Biochemist: The target is a bacterial DUF1573 domain-containing protein: MHVKDVLPTGDYEGSLIVKTKHDKFDQLKIPVKLTIEPDVQPNPKMIFCNFTQEGTESKNFDVSLKSMSKLAFSIESVRIEPSSLGTVVALLGSEADTHSIKIVLTPPLGSETIFRGKVTVVTKHPYCSEVIIPVIGKVGTQ

The starting nanobody, numbered sequentially along the chain, is: QVQLQESGGGLVQAGGSLRLSCAASGSISSEDPMGWYRQAPGKQREFVAISTGGDKLYAGSVKGRFTISRDNAKNTVYLQMNSLEPEDTAVYYCNVYKYGVEYWGQGTQVTVSA

This is the structural model for those sequences.
């Protein structure tokens, strides 16, 4: 990305210093705030999953991935970590500015009541090549 | 980047209460998960509570004693801790997920004496 001078996603803060020669204030400090958001954004931004009965049924979640600049892109690969949490289904290689993926969660076995993971979507997008969707949930009655 | 500042920790007797606060910089929506974790000496950091989109989850060890809440206008998450036990002694950390990235605070010490 250095060839295009693209800033990474994040919040940036700084100051512009304006110097004067004839004022009581020989310097003016102007705060500057810049936010760079990812062009490809998931909706929902995370998966919250509550398995109210231990260990029996998988749950499906649909997530849309949209280019906020309406730039067409394709999905190259998908994965879920840890892989024991389930699977991710996506149409790979199709060019569009909006995609849908399906996340299939499997209730974790054992004594854990809270689980965490993430889904990673790798795209062929010029500067937004990864989309991460956190997964948080529990197993148990209310 | 999101910066998080915890406050409200301290020393309290068993059976007492404390309220932790965590103020976040930047724009945080109600859909951005915010939560609390804790780490006792020599142990791994463990989940305490999380709030997202109006939903709340608690670790079993704190359910019924701790309450997470949010003030979205102030970008602040709270943890009300009641009926504190010596086993609750830990450094309590705030976190938030924003843009798929986890951000962590510096932590606040909670010490519960017998």
């Amino acid at each position: 990305m250095h060839v295009k001078d693209v800033l990474p996603t994040g919040d940036y803060e700084g100051s512009l210093i304006v110097k004067t020669k004839h004022d009581k204030f020989d310097q003016l400090k102007i705060p500057v705030k810049l936010t760079i958001e990812p062009d490809v954004q998931p909706n929902p931004k995370m998966i919250f999953c509550n398995f109210t009965q231990e260990g029996t049924e998988s749950k499906n979640f649909d997530v849309s991935l949209k280019s906020m600049s309406k730039l067409a892109f394709s999905i190259e690969s998908v994965r879920i970590e840890p892989s024991s949490l389930g699977t991710v289904v996506a149409l790979l290689g199709s060019e569009a500015d909006t995609h849908s993926i399906k996340i299939v969660l499997t209730p974790p076995l054992g004594s854990e009541t809270i689980f965490r993971g993430k889904v990673t979507v790798v795209t062929k997008h010029p500067y937004c090549s990864e989309v991460i969707i956190p997964v948080i949930g529990k197993v148990g009655t209310q | 980047q999101v910066q998080l500042q915890e406050s409200g920790g301290g020393l309290v007797q068993a059976g007492g209460s404390l309220r932790l606060s965590c103020a976040a910089s930047g724009s945080i929506s109600s859909e951005d998960p915010m939560g609390w974790y804790r780490q006792a000496p020599g142990k791994q950091r463990e989940f305490v509570a999380i709030s997202t989109g109006g939903d709340k989850l608690y670790a079993g060890s704190v359910k019924g004693r701790f309450t997470i809440s949010r003030d979205n206008a102030k970008n602040t998450v709270y943890l009300q801790m009641n009926s504190l036990e010596p086993e609750d002694t830990a450094v309590y950390y705030c976190n938030v997920y924003k843009y798929g990235v986890e951000y962590w605070g510096q932590g606040t010490q909670v010490t519960v004496s017998a």

Structural biologist: All structures and outcomes here are model predictions, so experiments might show different effects on binding.

Biochemist: Do G26N and Y97W give the target a stronger partner than the starting nanobody?

Structural biologist: Yes, a stronger predicted partner, which becomes the incumbent. In CDR1, Asn26 hydrogen-bonds to the target's Asp11, where glycine made no lasting contact. In CDR3, Trp97 still rests on target Pro134 but gives up the tyrosine's hydrogen bond to Arg116. Neither mutation can take the credit alone.

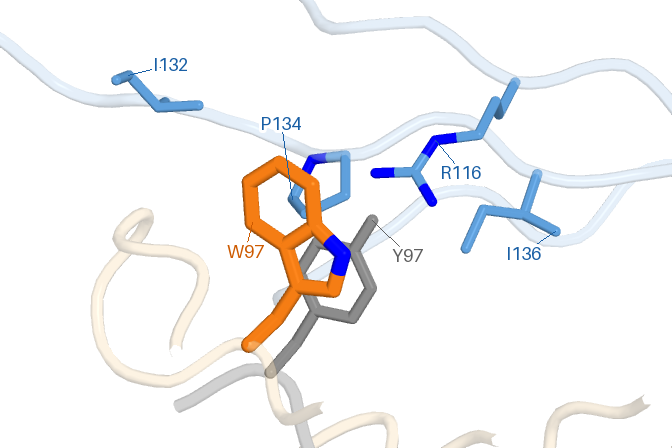
Y97W near target Arg116, Ile132, Pro134 and Ile136, with the old side chain gray, the new one orange and target residues blue. Throughout, dashed lines are the polar contacts of just the one model drawn; the description keeps to bonds found in a majority of the models.

Biochemist: In brief, what does W97F do to binding?

Structural biologist: A predicted decline, so Trp97 stays. Tryptophan lies against the target's Pro134, but with phenylalanine the complex cannot be placed reliably. The smaller ring may cover too little in these surroundings, though no contacts are available to confirm that.

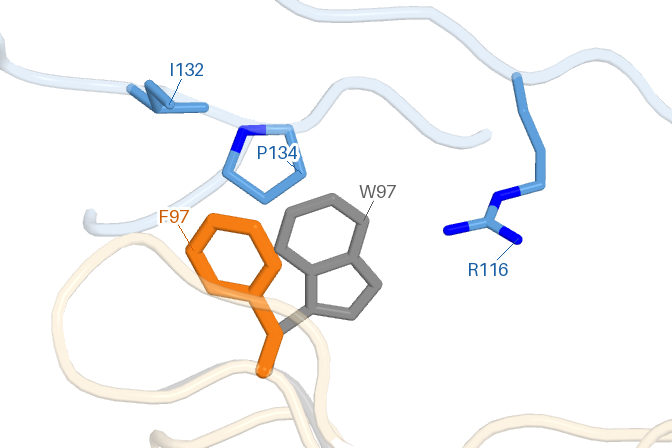
W97F with target Arg116, Ile132 and Pro134.

Biochemist: Do E31D and L57M improve binding?

Structural biologist: Yes, a predicted improvement, and both carry forward. In CDR1, Glu31 only grazed the target's Lys45, whereas the shorter Asp31 forms a salt bridge with it. In CDR2, Met57 meets target Phe48, Gly137 and Lys138, as leucine did. The new charge pair is a plausible cause, but the mutations are not separated.

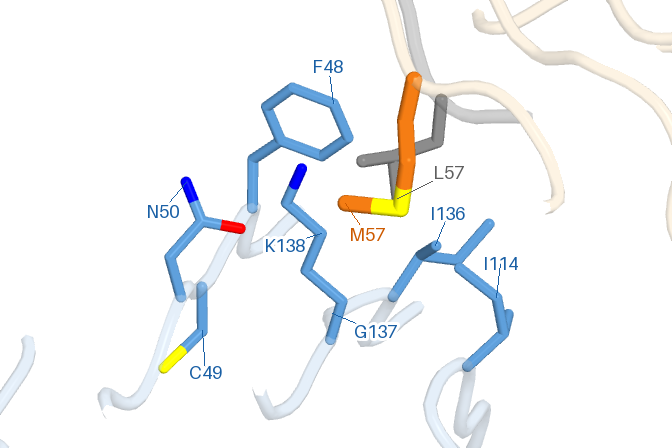
L57M among target residues including Phe48, Gly137 and Lys138.

Biochemist: Does the mutant with M57L, W97Y and Y99G bind less well than the incumbent?

Structural biologist: Yes, far less well in the prediction, with no trustworthy binding mode, so it is dropped. Two mutations restore starting residues. The third removes the CDR3 ring that lay against the target's Thr9, Glu37 and Pro38. That loss is suspect, but any of the three could contribute.

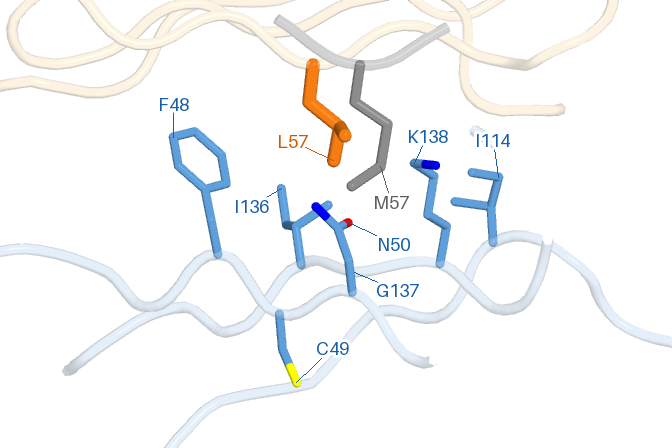
M57L beside target Phe48, Ile114, Ile136 and Lys138.

Biochemist: Does S29Y cost us any binding?

Structural biologist: No, it gains predicted binding and is kept. Ser29 in CDR1 only brushed the target's Lys45, while the longer tyrosine reaches Glu37 with a hydrogen bond. Binder Tyr37 also settles against target Arg116, and binder Trp97 against target Met46, so the benefit may be spread across the interface.

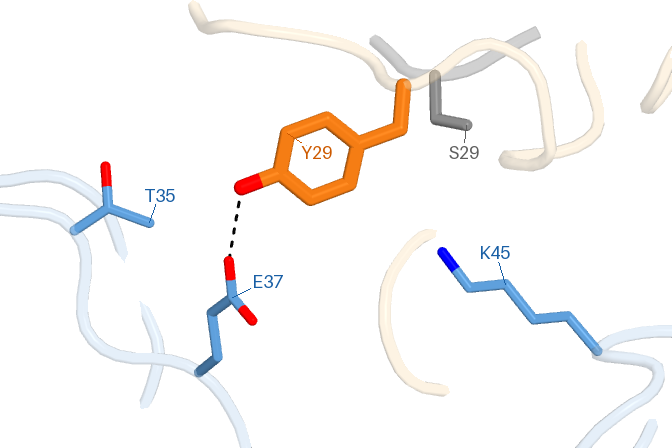
S29Y with target Thr35, Glu37 and Lys45.

Biochemist: After T52G, does the nanobody bind more or less avidly?

Structural biologist: More avidly, the model suggests, so Gly52 joins the incumbent. Threonine in CDR2 pressed on the target's Phe48, and glycine hardly reaches it. Losing a contact does not explain a gain, though glycine might relieve crowding or let the loop bend more comfortably.

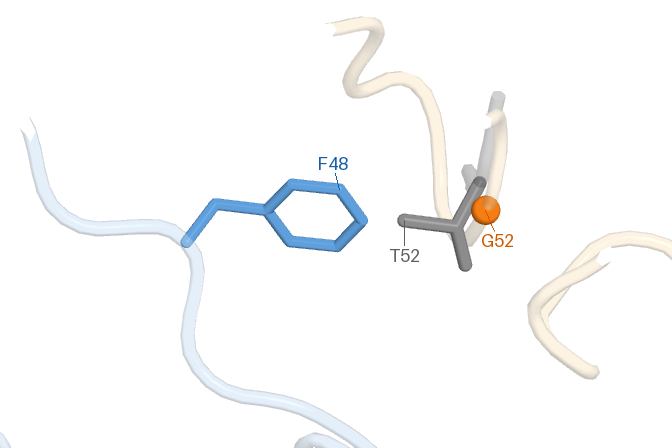
T52G next to target Phe48.

Biochemist: Does I50W make a stronger partner than the incumbent?

Structural biologist: No, a far weaker predicted one, and Ile50 stays. Both CDR2 side chains touch the target's Met46, Phe48 and Ile136, and binder Asn26 even adds contact with target Asp11. The contacts leave the drop unexplained, but tryptophan may be too bulky for this hydrophobic patch.

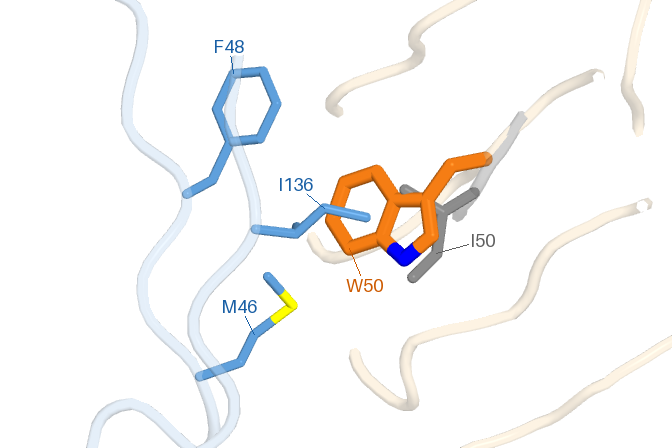
I50W against target Met46, Phe48 and Ile136.

Biochemist: How would you sum up S27D, D31N and G100E together?

Structural biologist: A steep predicted decline, with no dependable complex, so none is kept. Binder Ser27 made a backbone hydrogen bond to target Asp11, and an aspartate there could be repelled. Asn31 lacks the charge that paired with target Lys45. Glu100 puts an acid where glycine skimmed target Ile132, near Glu130. All three are plausible electrostatic penalties, but none is isolated.

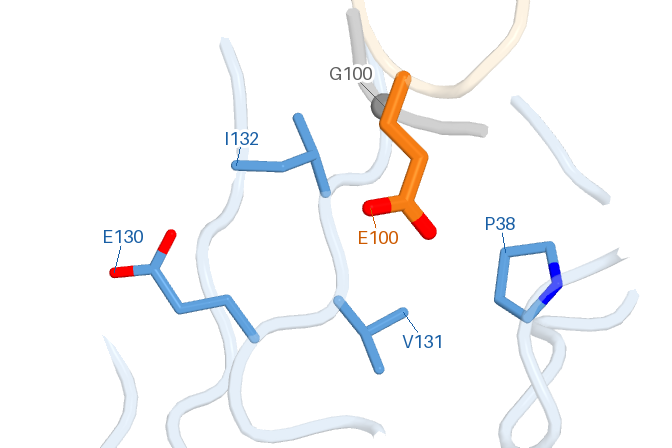
G100E near target Pro38, Glu130, Val131 and Ile132.

Biochemist: Is N26G an improvement?

Structural biologist: No, predicted binding is neither better nor worse, and the incumbent keeps Asn26. Its hydrogen bond to the target's Asp11 disappears with glycine, but binder Ser27 gains hydrogen bonds to target Asp11 and Thr35. The neighbor apparently compensates.

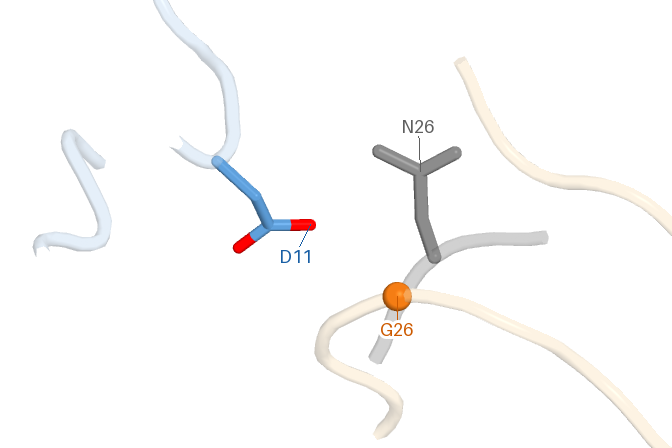
N26G beside target Asp11.

Biochemist: Does N26G with Y99G bind less well than the incumbent?

Structural biologist: Yes, less well by prediction, so the pair is set aside. N26G again loses its bond to target Asp11, but was neutral alone, which points to Y99G. Tyrosine covered the target's Thr9, Glu37 and Pro38, whereas glycine scarcely meets Pro38. New links from binder Ser27 to target Thr35 and binder Lys98 to target Glu37 seem unable to replace the ring.

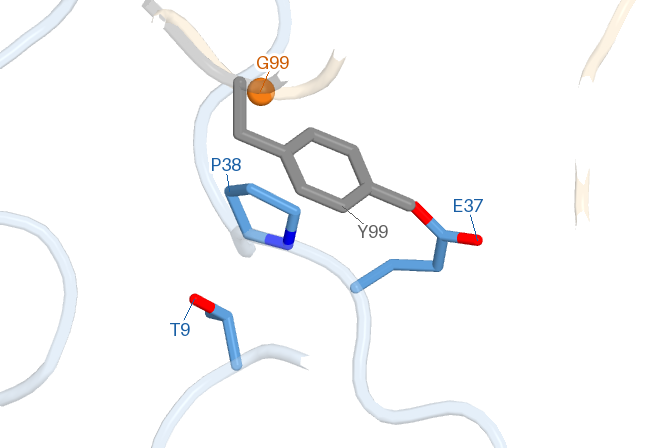
Y99G with target Thr9, Glu37 and Pro38.

Biochemist: Do Y29N, P33N and Y99N cost us anything?

Structural biologist: Yes, much predicted binding is lost, along with any credible docking, and the incumbent stands. Three rings become small polar amides: Tyr29 bonded to target Glu37, Pro33 sat on target Met46, and Tyr99 covered target Thr9, Glu37 and Pro38. Lost packing is a reasonable inference, though the blame cannot be divided.

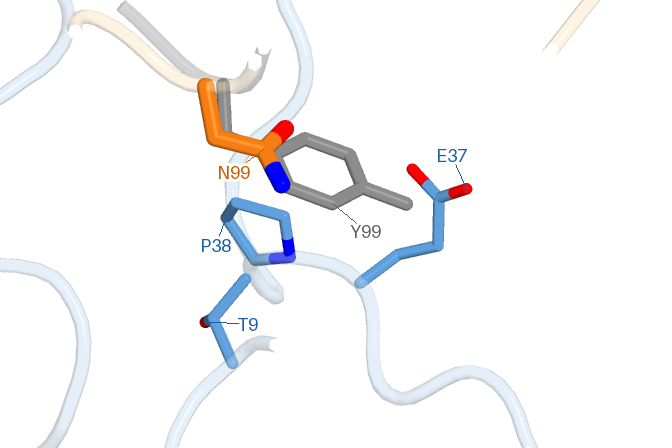
Y99N facing target Thr9, Glu37 and Pro38.

Biochemist: With W97F, G100N and E102W, is binding more or less avid?

Structural biologist: More avid, according to the model, and all three CDR3 mutations carry forward. Phe97 contacts the target's Ile132 as well as Pro134. Asn100, unlike glycine, hydrogen-bonds to the backbone of target Glu130 and Ile132 and leans on Val131 and Ile132. Trp102 trades glutamate's salt bridge with target Arg116 for packing on Met46 and Pro134.

Binder Lys98 gains a salt bridge to target Glu37, while binder Tyr29 loses its hydrogen bond to that residue and Tyr99 its contact. W97F alone was unfavorable earlier, so its effect seems to depend on context, perhaps on Trp102 sharing the nonpolar surface.

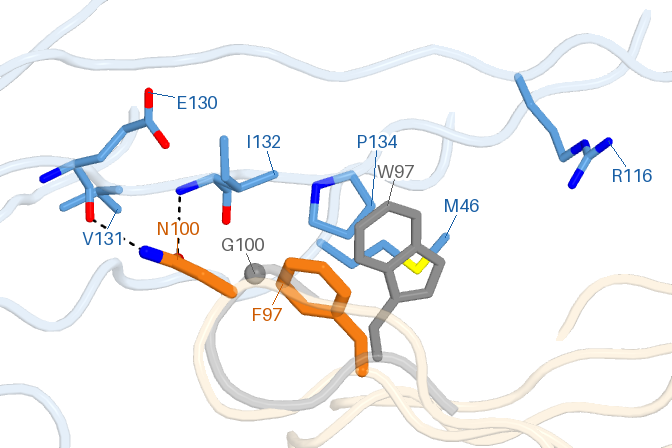
W97F and G100N among target residues including Glu130, Val131, Ile132 and Pro134.

Biochemist: Do N26G and D55K give the target a stronger partner?

Structural biologist: No, an equivalent one in the prediction, so the incumbent is unchanged. The hydrogen bond from position 26 to target Asp11 goes, while binder Ser27 and Tyr29 gain bonds to target Thr35 and Glu37, respectively. In CDR2, Lys55 touches target Phe48 as aspartate did, suggesting that the sign of this charge matters little.

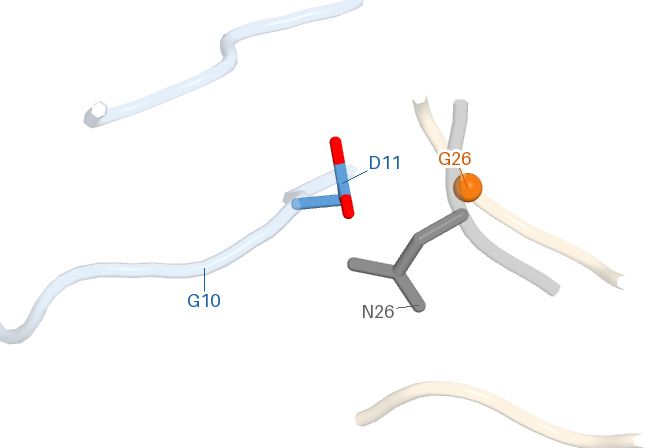
N26G near target Gly10 and Asp11.

Biochemist: In a phrase, what is the consequence of D55Y?

Structural biologist: A large predicted decline, so Asp55 stays. Tyrosine still touches the target's Phe48, but binder Met57 loses target Lys138, and binder Tyr99 loses target Pro38. Since lysine seemed tolerated, the rigid ring may be shifting the nanobody's position.

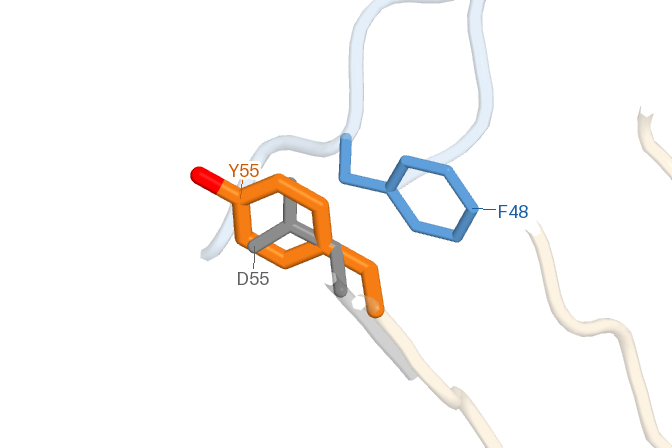
D55Y next to target Phe48.

Biochemist: Does M57Q improve binding?

Structural biologist: No, it is a large predicted regression, with no convincing complex, and Met57 remains. Methionine nestles among the target's Phe48, Ile114, Ile136, Gly137 and Lys138. Glutamine is similar in length, but its polar amide probably suits this largely hydrophobic site poorly, whereas nonpolar leucine occupied it in the starting design.

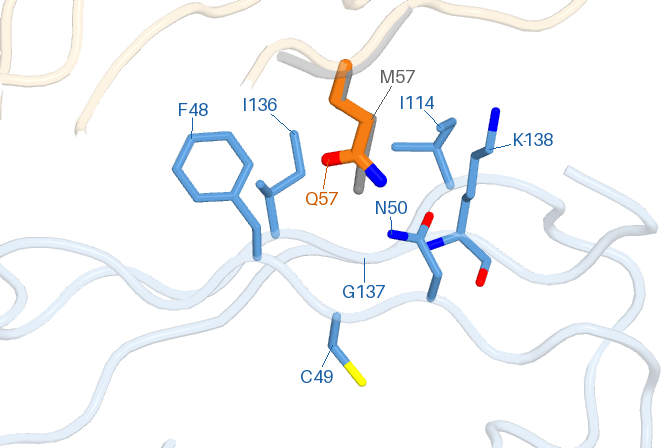
M57Q, overlaid on the earlier design's pose, with target residues including Phe48, Ile114 and Ile136.

Biochemist: Which design is best overall?

Structural biologist: The incumbent, carrying G26N, S29Y, E31D, T52G, L57M, Y97F, G100N and E102W. Its predicted binding is far better than at the start, and its interface is modelled with confidence. Its sequence is: QVQLQESGGGLVQAGGSLRLSCAASNSIYSDDPMGWYRQAPGKQREFVAISGGGDKMYAGSVKGRFTISRDNAKNTVYLQMNSLEPEDTAVYYCNVFKYNVWYWGQGTQVTVSA

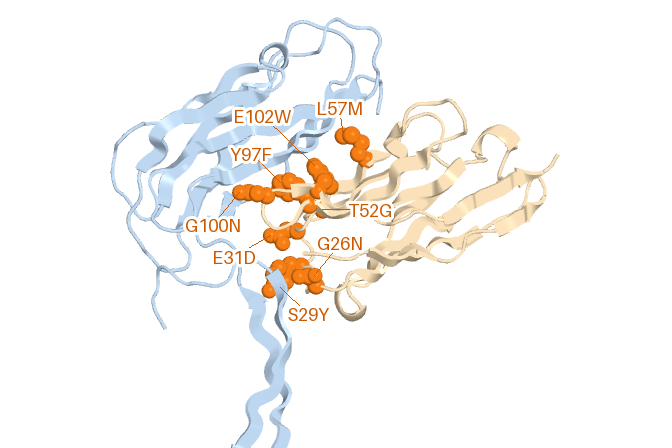
The whole final complex, with the target pale blue, the binder pale orange and side chains that differ from the start as orange spheres.

Biochemist: What does this target want from a binder?

Structural biologist: The predictions favor nonpolar cover for the target's Met46, Phe48, Ile114, Ile132, Pro134 and Ile136. The binder supplies it through Pro33, Phe47, a modestly sized Ile50, a hydrophobic Met57 and the aromatic pair Phe97 and Trp102. They also favor a ring at binder position 99 against target Pro38, tyrosine at 29 and glycine at 52.

Around that core, the favored design pairs binder Asp31 and Asp32 with target Lys45, and binder Lys98 with target Glu37. Binder Tyr37 hydrogen-bonds to target Arg116, and binder Asn100 to the backbone of target Glu130 and Ile132, while the bond from binder Asn26 appears dispensable.

On the binder, the predictions argue against bulky aromatics at 50 or 55, a polar amide at 57 and stripping the ring from 99. Adding acids near target Asp11 and Glu130 also looks risky, though that evidence comes only from a combined mutant.